# Mutating an antibody Fv against a DRTGG domain-containing protein

The target is a DRTGG domain-containing protein from Desulfarculus sp.

Target sequence: MTLHQIVGHLEAEVLAYPEGLDRVVTHAQGSDLMSDVLAFSHPNCLLITGLANHQVIRTAEVAGLLGVVVVRSKRPAEAVILLAQECEVPLLSTRLGMFDACGTLFTHGIRGMSDLARPSHK

Starting Fv (heavy chain H: and light chain L:, each numbered sequentially; target residues carry no prefix): VH: QVQLLESGGGLVQPGRSLRLSCAASGFTFDRVRDHWVRQPPGKGLEWVSGSQVSRGRTVYADSVKGRFTISRDSAKNSLHLQMNSLRVEDTALYYCAKSIFEFFEDTDDFSFSLIWGQGTMVTVSS VL: AIRMTQSPSSLSASVGDRVTITCRASQSIYKSLNWYQQKPGKAPNLLIYAASKLQSGVPSRFSGSGSGTDFTLTISSLQPEDFATYYCQQHYSVRLTFGGGTKVEIK

Computed backbone of the complex, before any changes:
């Protein structure tokens, strides 16, 4: 499933880096705890979060995430949107709450991180 | 202990090329990014180039874009900087550096640090 | 690129003096700012990270403050080993930038 299709399923607004919407997503995680995102991330993973700060974008860039979905119609500050563009991180916003966003993607075949084993960070 | 050792510096004429290398050992950190930082004699620090491990993206300072190329040899765990069309203003001590990110939830802060090599001197002079 | 304006470019001070160095970013970098100390012939050493957090092993006479665009490094009581050049550096962007440096010299 591409990020472009995910935009449709989540009725999302694309806030940054629309150039990345052809990326194929197979797995996602919902988290507001960036230490967990770094510890359990996978390069082909989408992040769903209630946070809208620059730390989310930096975490996504460092972990190599496919993109970030911000829930409950949150709109990051313009500087955060520009950072996402610079970092080549697709940034989406949906009106859905986190459970509904995760559930919507799961019903369309996106899986959670429990199907992936990440033996160590290095 | 993490150690970085640069090599390949020297005296070259303007318009020539030079290739710097950085050997890394003792690495135990995840989410490491590669950088070159230079310092002209008696002057300040200037970031030159960085690479992102994921997606193969490279970024450059405007002063070197189009002339310098950063690359990594994962098999040898080495970093390189190809410097073409060298100019007198490229004269500097060149550091290889690696950046490490950590996020601490209890303080809601990023830790960002650079691990620096010893530097290799590049002199561009007629 | 995010421009970092550091001042003063140099200062003279005596042992025991309180020293204040400032750094201004051309846009908000939140707390994504480090301070380094560099002595001649050596690579820079990290003093302060996240604008205000003291790196392990760094004396408590060093402190950092600020967020957004305006940042300060303070040495509460200057010691002989503190005569060095100091740099601020932002990591908000993937394109790192440094301040121009502040040379602290013996008066």
């Amino acid at each position: 499933m591409t990020l472009h299709q995910i935009v449709g399923h989540l009725e999302a607004e694309v806030l940054a880096y629309p150039e990345g919407l052809d990326r194929v997503v197979t797995h996602a995680q919902g988290s507001d705890l960036m230490s967990d995102v770094l510890a359990f991330s996978h390069p082909n993973c989408l992040l769903i979060t209630g946070l809208a700060n620059h730390q989310v974008i930096r975490t996504a860039e460092v972990a190599g995430l496919l993109g970030v979905v911000v829930v409950r119609s949150k709109r990051p500050a313009e500087a955060v949107i520009l950072l996402a563009q610079e970092c080549e991180v697709p940034l989406l916003s949906t009106r859905l709450g986190m459970f509904d966003a995760c559930g919507t993607l799961f019903t369309h075949g996106i899986r959670g991180m429990s199907d992936l084993a990440r033996p160590s960070h290095k | 202990q993490v150690q970085l050792l640069e090599s390949g510096g020297g005296l070259v004429q303007p318009g020539r090329s030079l290739r710097l290398s950085c050997a890394a050992s003792g690495f135990t950190f995840d989410r490491v990014r590669d950088h070159w930082v230079r310092q002209p004699p008696g002057k300040g620090l200037e970031w030159v180039s960085g690479s992102q491990v994921s997606r193969g993206r490279t970024v450059y300072a405007d002063s070197v874009k189009g002339r310098f190329t950063i690359s990594r040899d994962s098999a040898k765990n080495s970093l390189h900087l190809q410097m073409n069309s060298l100019r007198v203003e490229d004269t500097a001590l060149y550091y290889c550096a690696k950046s490490i990110f950590e996020f601490f939830e209890d303080t809601d802060d990023f830790s960002f640090s650079l691990i620096w090599g010893q530097g290799t001197m590049v002199t561009v002079s007629s | 690129a995010i421009r970092m304006t550091q001042s003063p470019s140099s200062l003279s001070a005596s042992v025991g003096d309180r020293v204040t160095i400032t750094c201004r970013a051309s846009q908000s970098i939140y707390k994504s700012l480090n301070w380094y100390q560099q002595k001649p012939g050596k690579a820079p050493n990290l003093l302060i990270y996240a604008a205000s957090k003291l790196q392990s092993g760094v004396p408590s006479r060093f402190s950092g403050s600020g967020s957004g665009t305006d940042f300060t490094l303070t040495i509460s009581s200057l010691q002989p080993e503190d005569f060095a050049t100091y740099y601020c550096q932002q990591h908000y962007s993937v394109r790192l930038t440094f301040g121009g440096g502040t040379k602290v010299e013996i008066k």

All structures and binding effects described here are predicted by computer, and none has been measured at the bench.

## 1. L:V94A/L:R95T

This variant ranks worse than the starting design, which remains the running best. L:Val94 in CDR-L3 rests against the target's Glu61 and Glu86, whereas the smaller alanine hardly reaches the surface. Its neighbour L:Ser93 also loses a hydrogen bond to Glu86. Position L:95 is marginal with either side chain, so trimming the valine is the likelier cause.

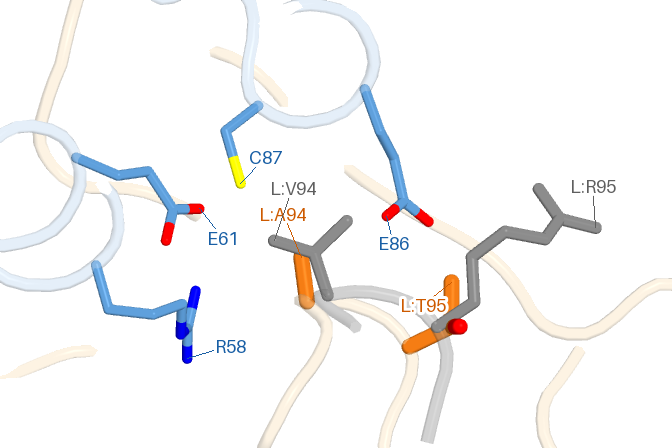
L:V94A/L:R95T, with old side chains in gray, new ones in orange, and target Arg58, Glu61, Glu86 and Cys87 in blue. Here and below, any dashes link polar atoms that lie close in one sampled model; the text follows the consensus of the predictions, so the two can differ.

## 2. H:D30F

H:D30F is predicted to be harmless, but it brings no gain and is not kept. H:Asp30 in CDR-H1 hydrogen-bonds to His121 near the target's C-terminus, while phenylalanine finds no lasting partner. That bond is probably worth little, as is common at an exposed chain end.

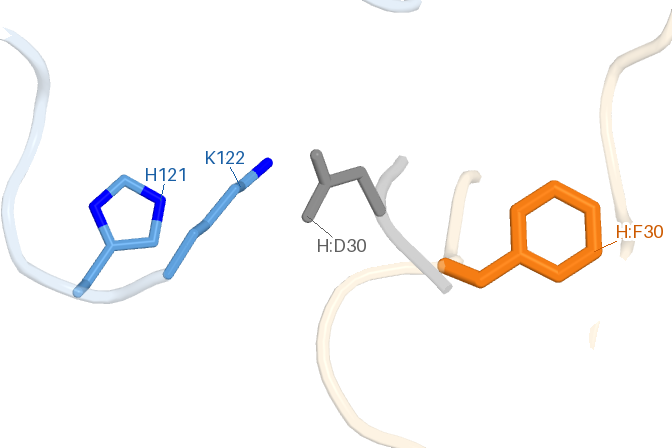
H:D30F beside target His121 and Lys122.

## 3. H:S54N

The ranking is about the same with H:S54N, so serine stays. This CDR-H2 residue only grazes target Glu61 and Gly64, and asparagine likewise skims Val62, Ala63 and Gly64. Neither small polar side chain engages the surface firmly.

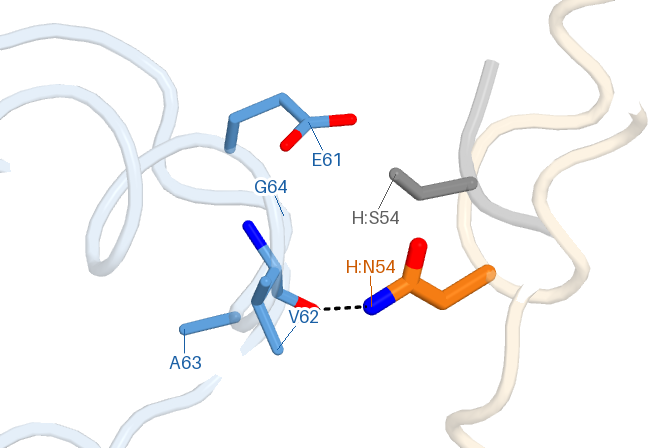
H:S54N with target Glu61, Val62, Ala63 and Gly64.

## 4. H:R31G/H:R55G

The predicted effect of these two glycines is negative, and they are dropped. H:Arg31 in CDR-H1 hydrogen-bonds to the target's Leu38 backbone and to His121, and lies against Val62. H:Arg55 in CDR-H2 bonds to the Gly64 backbone. Glycine holds none of these contacts, the Fv shifts on the target, and H:Gln52 lets go of Glu61. Lost side chains and more flexible loops could both contribute.

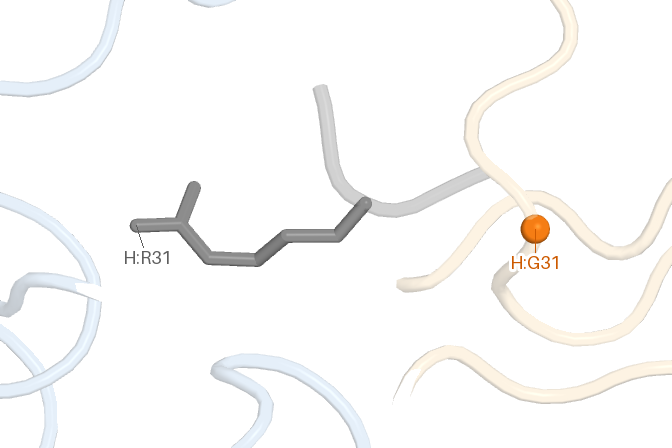
H:R31G, with the old binder laid onto the new pose and no target residue close enough to draw.

## 5. H:F101A/H:F112W

This pair is level with the running best by the score and is not adopted. In CDR-H3, H:Phe101 covers target Arg58 and Val62, and alanine gives up nearly all of that contact. Meanwhile, tryptophan at H:112 reaches those same residues, where phenylalanine only brushes Arg58. The mutations appear to compensate, suggesting that covering this patch matters more than which position supplies the ring.

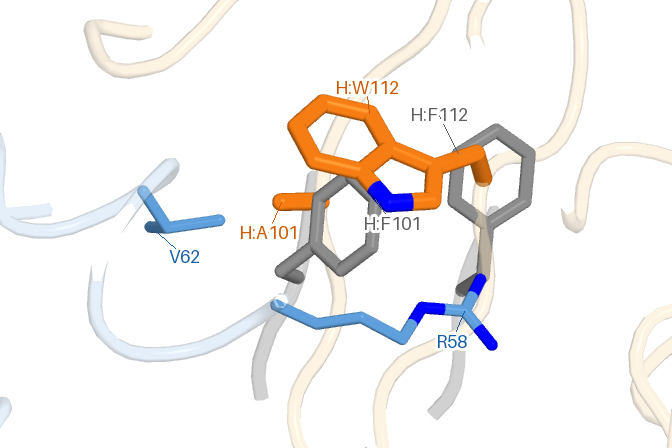
H:F101A/H:F112W with target Arg58 and Val62.

## 6. H:F29L/L:Y92R

The variant ranks far worse and is discarded. L:Tyr92 in CDR-L3 lies against target His54 and Leu83, hydrogen-bonds to the Ala79 backbone, and uses its own backbone to bond to Arg58. H:Phe29 has only a glancing contact with Lys122.

The mutant cannot be placed reliably on the target, so there are no new contacts to interpret. The tyrosine is the stronger suspect, since arginine would remove a well-seated ring and put a positive charge near Arg58.

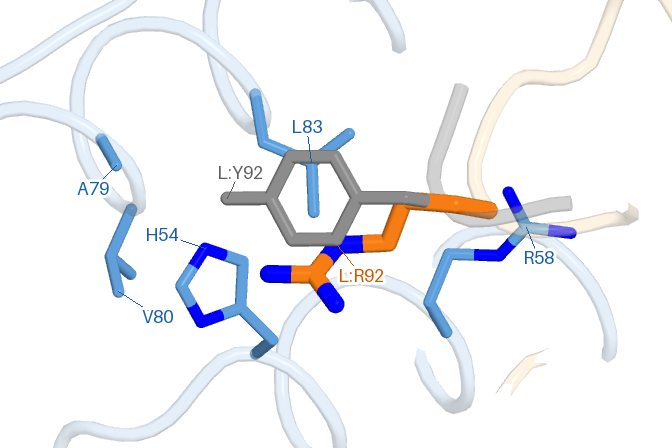
L:Y92R with target His54, Arg58, Ala79, Val80 and Leu83.

## 7. H:D109E/L:Y30E

Together these mutations are expected to help, and the variant becomes the running best. L:Tyr30 in CDR-L1 simply leans on target His54. Glutamate keeps that contact and adds a hydrogen bond, a carboxylate being a good acceptor for a histidine NH. Position H:109 stays at the fringe of Gln55 with either acid.

CDR-H3 also resettles: H:Phe112 takes over the Arg58 contact from H:Phe101, and H:Phe103 trades Gln55 for Ser35 and Leu38. The new bond is the most direct explanation, although this pair alone cannot establish it.

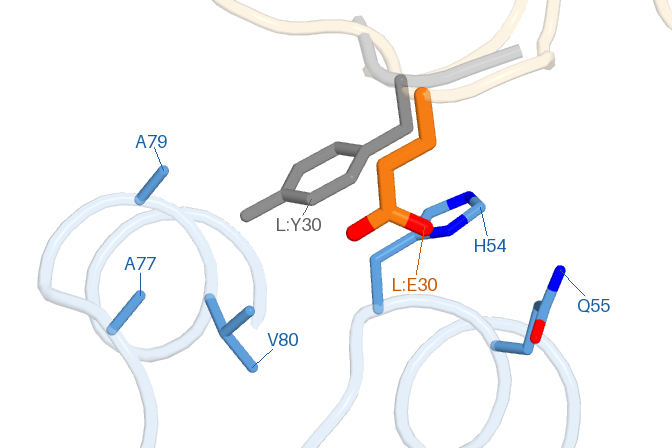
L:Y30E near target His54, Gln55, Ala79 and Val80.

## 8. H:R31K/H:R55T

By the score, this variant is inferior to the new running best, so both arginines stay. Lysine at H:31 preserves the bond to the target's Leu38 backbone but lies against Leu38 instead of Val62. Threonine at H:55 loses the bonds to the Gly64 and Leu65 backbones. H:Phe112 also comes away from Arg58 and Val62, though H:Phe101 regains Arg58. These losses seem to outweigh any relief from removing a positive charge near target Arg23.

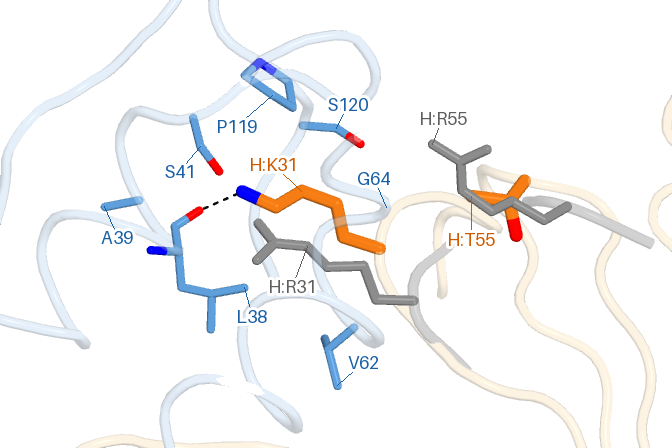
H:R31K/H:R55T with target Leu38, Ser41, Val62 and Gly64.

## 9. H:F112H/L:Y92Q

The predicted effect is strongly negative, and neither mutation is kept. H:Phe112 covers target Arg58 and Val62, while the smaller, more polar histidine scarcely meets Arg58. Glutamine at L:92 still touches His54 but loses the backbone hydrogen bond to Arg58. Both mutations thus loosen contact with the same arginine, which may explain the size of the drop. Even a backbone bond can depend on the side chain that positions it.

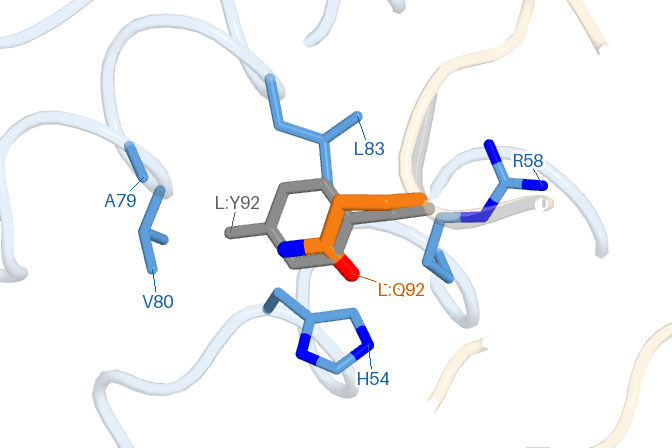
L:Y92Q with target His54, Arg58, Ala79, Val80 and Leu83.

## 10. H:R31Y/H:Q52W

This combination is expected to hurt and is set aside. Tyrosine at H:31 makes no stable contact, giving up the arginine's hold on target Leu38 and Val62. Tryptophan at H:52 in CDR-H2 touches and hydrogen-bonds to Glu61, whose backbone the glutamine already engages. Across the interface, L:Glu30 and L:Ser32 both lose bonds to His54. Accommodating two bulky rings may disturb how the Fv sits.

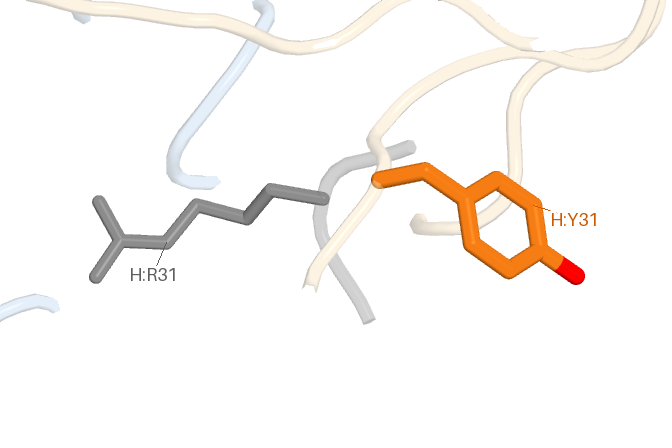
H:R31Y, with the old binder superimposed on the new pose and no target residue near enough to show.

## 11. H:F110L/L:V94P

This variant is superior by the score, and both mutations join the running best. H:Phe110 in CDR-H3 lies against target Gln55 and Arg58. Leucine keeps the Arg58 contact, and its backbone now hydrogen-bonds to Gln55. Proline at L:94 extends the valine's contact with Glu86 to Cys87, and H:Arg31 gains a bond to Ser41.

The smaller leucine may let its backbone approach the target helix, while proline may stiffen CDR-L3 and supply contact that alanine lacks in variant 1. Their contributions cannot be separated here.

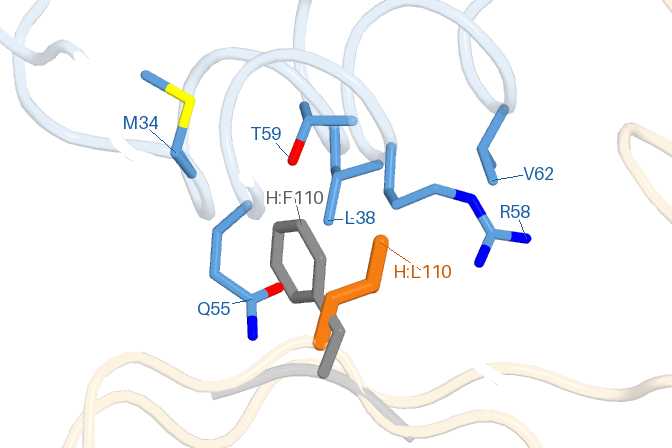
H:F110L with target Met34, Leu38, Gln55, Arg58 and Val62.

## 12. H:R33K/H:R55I

The predicted effect is neutral, leaving the running best unchanged. H:Arg33 in CDR-H1 forms a salt bridge with target Glu61 but sits close to the like-charged Arg58. Lysine keeps the bridge without that close approach. Isoleucine at H:55 removes a charge near Arg23 and rests on Gly64. These look like gains, but H:Gln52 loses its bond to Glu61, and the changes may simply cancel.

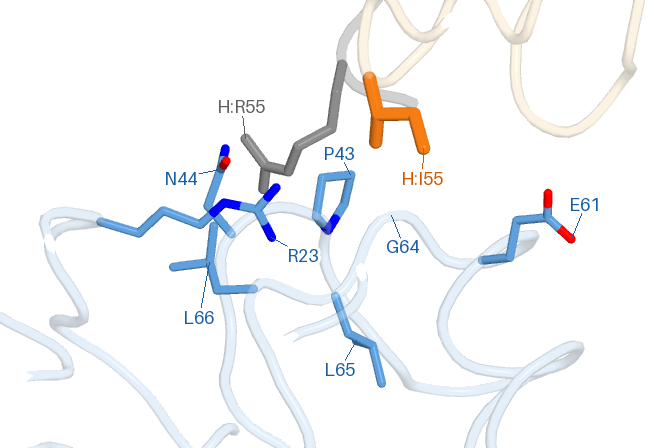
H:R55I near target Arg23, Glu61, Gly64 and Leu66.

## 13. H:R31Y

On its own, H:R31Y ranks about the same and is not carried forward. Tyrosine keeps the bond to the target's Leu38 backbone, loses the one to Ser41, and spreads over Leu38, Val62 and Ala63. Nonpolar contact apparently makes up for the missing bond. The setback in variant 10 may therefore reflect the tryptophan or the combination, although the background has also changed.

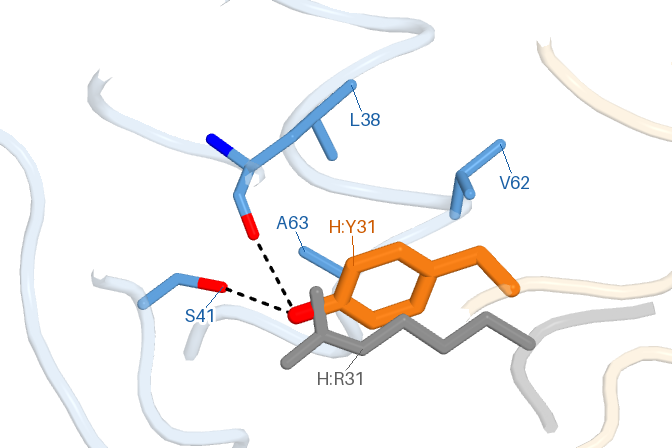
H:R31Y with target Leu38, Ser41, Val62 and Ala63.

## 14. H:Q52R

H:Q52R is expected neither to help nor to hurt, so glutamine stays. Both side chains touch and hydrogen-bond to target Glu61, but arginine bonds to its backbone and forms no salt bridge. H:Arg31 also loses its bond to Ser41. Placing opposite charges near each other does not ensure that they pair.

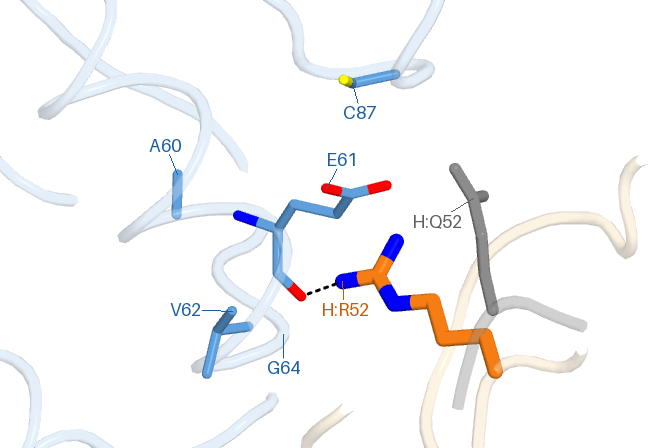
H:Q52R with target Glu61, Val62, Gly64 and Cys87.

## 15. H:E109D

Restoring aspartate leaves the ranking essentially unchanged, and the running best keeps H:Glu109. Either acid only skims target Gln55, and no other contacts change. Because this undoes half of variant 7 at no apparent cost, it points to L:Y30E as the source of that gain.

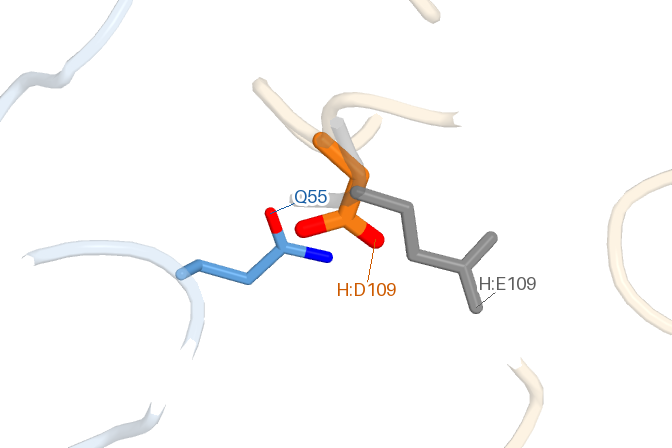
H:E109D beside target Gln55.

## 16. H:R31L/L:Y92G

This pair is predicted to be harmful and is not retained. Leucine at H:31 touches target Leu38, Val62 and His121, but its side chain cannot reproduce the arginine's hydrogen bonds. Glycine at L:92 leaves only faint contact with His54, Arg58 and Leu83, and H:Phe112 lifts off Arg58 and Val62. Losing L:Tyr92 again accompanies a decline, though again alongside another mutation.

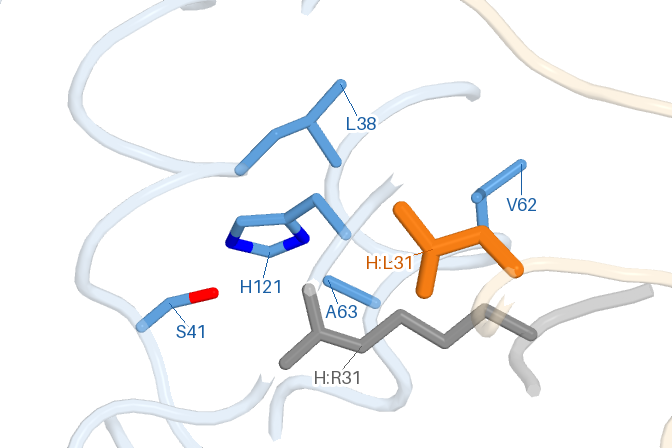
H:R31L with target Leu38, Ser41, Val62 and His121.

## 17. H:R33I

H:R33I ranks better and becomes the running best. Isoleucine gives up the arginine's salt bridge with target Glu61 and hardly reaches Arg58, while H:Gln52 loses its bond to Glu61. No new contact explains the gain.

One plausible reading is that a positive charge here, partly shielded from water and in the vicinity of Arg58, costs more than the bridge returns. That would fit variant 12, where lysine keeps both charge and bridge and the pair brings no improvement.

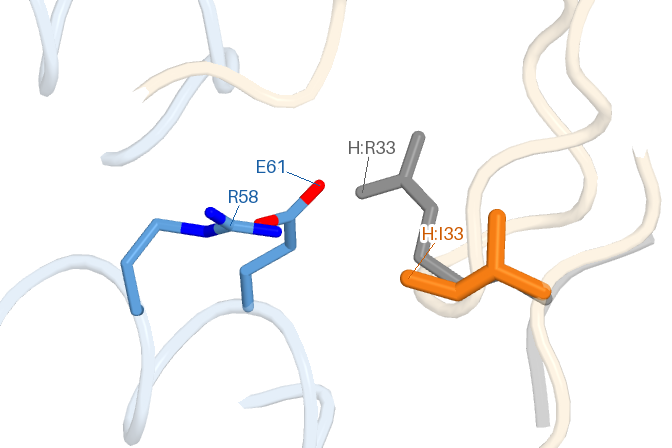
H:R33I with target Arg58 and Glu61.

## The final design and what the target wants

The overall best is variant 17, which carries H:R33I/H:D109E/H:F110L/L:Y30E/L:V94P. It ranks far better than the starting design, and its interface is predicted with confidence.

Final sequence: VH: QVQLLESGGGLVQPGRSLRLSCAASGFTFDRVIDHWVRQPPGKGLEWVSGSQVSRGRTVYADSVKGRFTISRDSAKNSLHLQMNSLRVEDTALYYCAKSIFEFFEDTDELSFSLIWGQGTMVTVSS VL: AIRMTQSPSSLSASVGDRVTITCRASQSIEKSLNWYQQKPGKAPNLLIYAASKLQSGVPSRFSGSGSGTDFTLTISSLQPEDFATYYCQQHYSPRLTFGGGTKVEIK

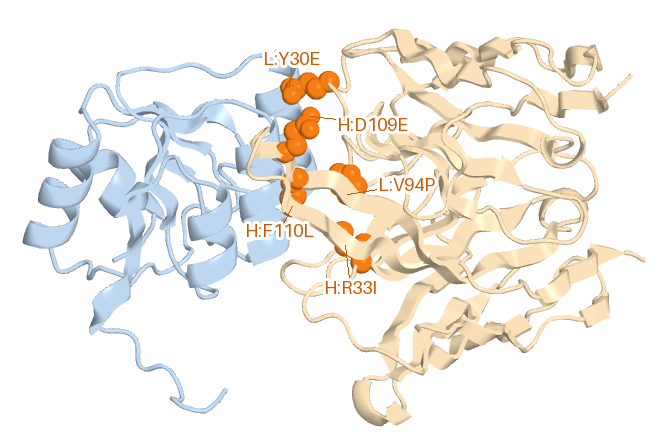
The whole final complex, with the target in pale blue, the binder in pale orange, and side chains that differ from the start as orange spheres.

The predictions favor nonpolar cover over the target's helical surface, especially around Arg58 and Val62. H:Leu110 and H:Phe112 lie against Arg58, H:Phe112 and H:Phe101 cover Val62, and H:Phe103 extends the patch to Met34, Ser35 and Leu38. Backbone hydrogen bonds run from L:His91 and L:Tyr92 to Arg58, and from H:Leu110 to Gln55. The ring of L:Tyr92, against His54 and Leu83, looks worth preserving, although it is never mutated alone.

Around that core, they favor a hydrogen-bond acceptor such as glutamate at L:30 for His54, and proline at L:94 against Glu86 and Cys87, tested together with leucine at H:110. Position H:31 suits a large side chain that both bonds to the Leu38 backbone and reaches Val62, as arginine and tyrosine can. At H:33, uncharged isoleucine is preferred to arginine despite the lost salt bridge. The H:Arg57 salt bridge to Glu88 and the L:Ser93 bond to Glu86 are also present, but neither position is tested.

The predictions argue against replacing L:Tyr92 with a charged, flexible polar or tiny residue, uncovering Arg58 and Val62 without a substitute ring, or shortening H:Arg31 and H:Arg55 together. They show little to gain from the swaps tried at the peripheral positions H:30, H:54 and H:109.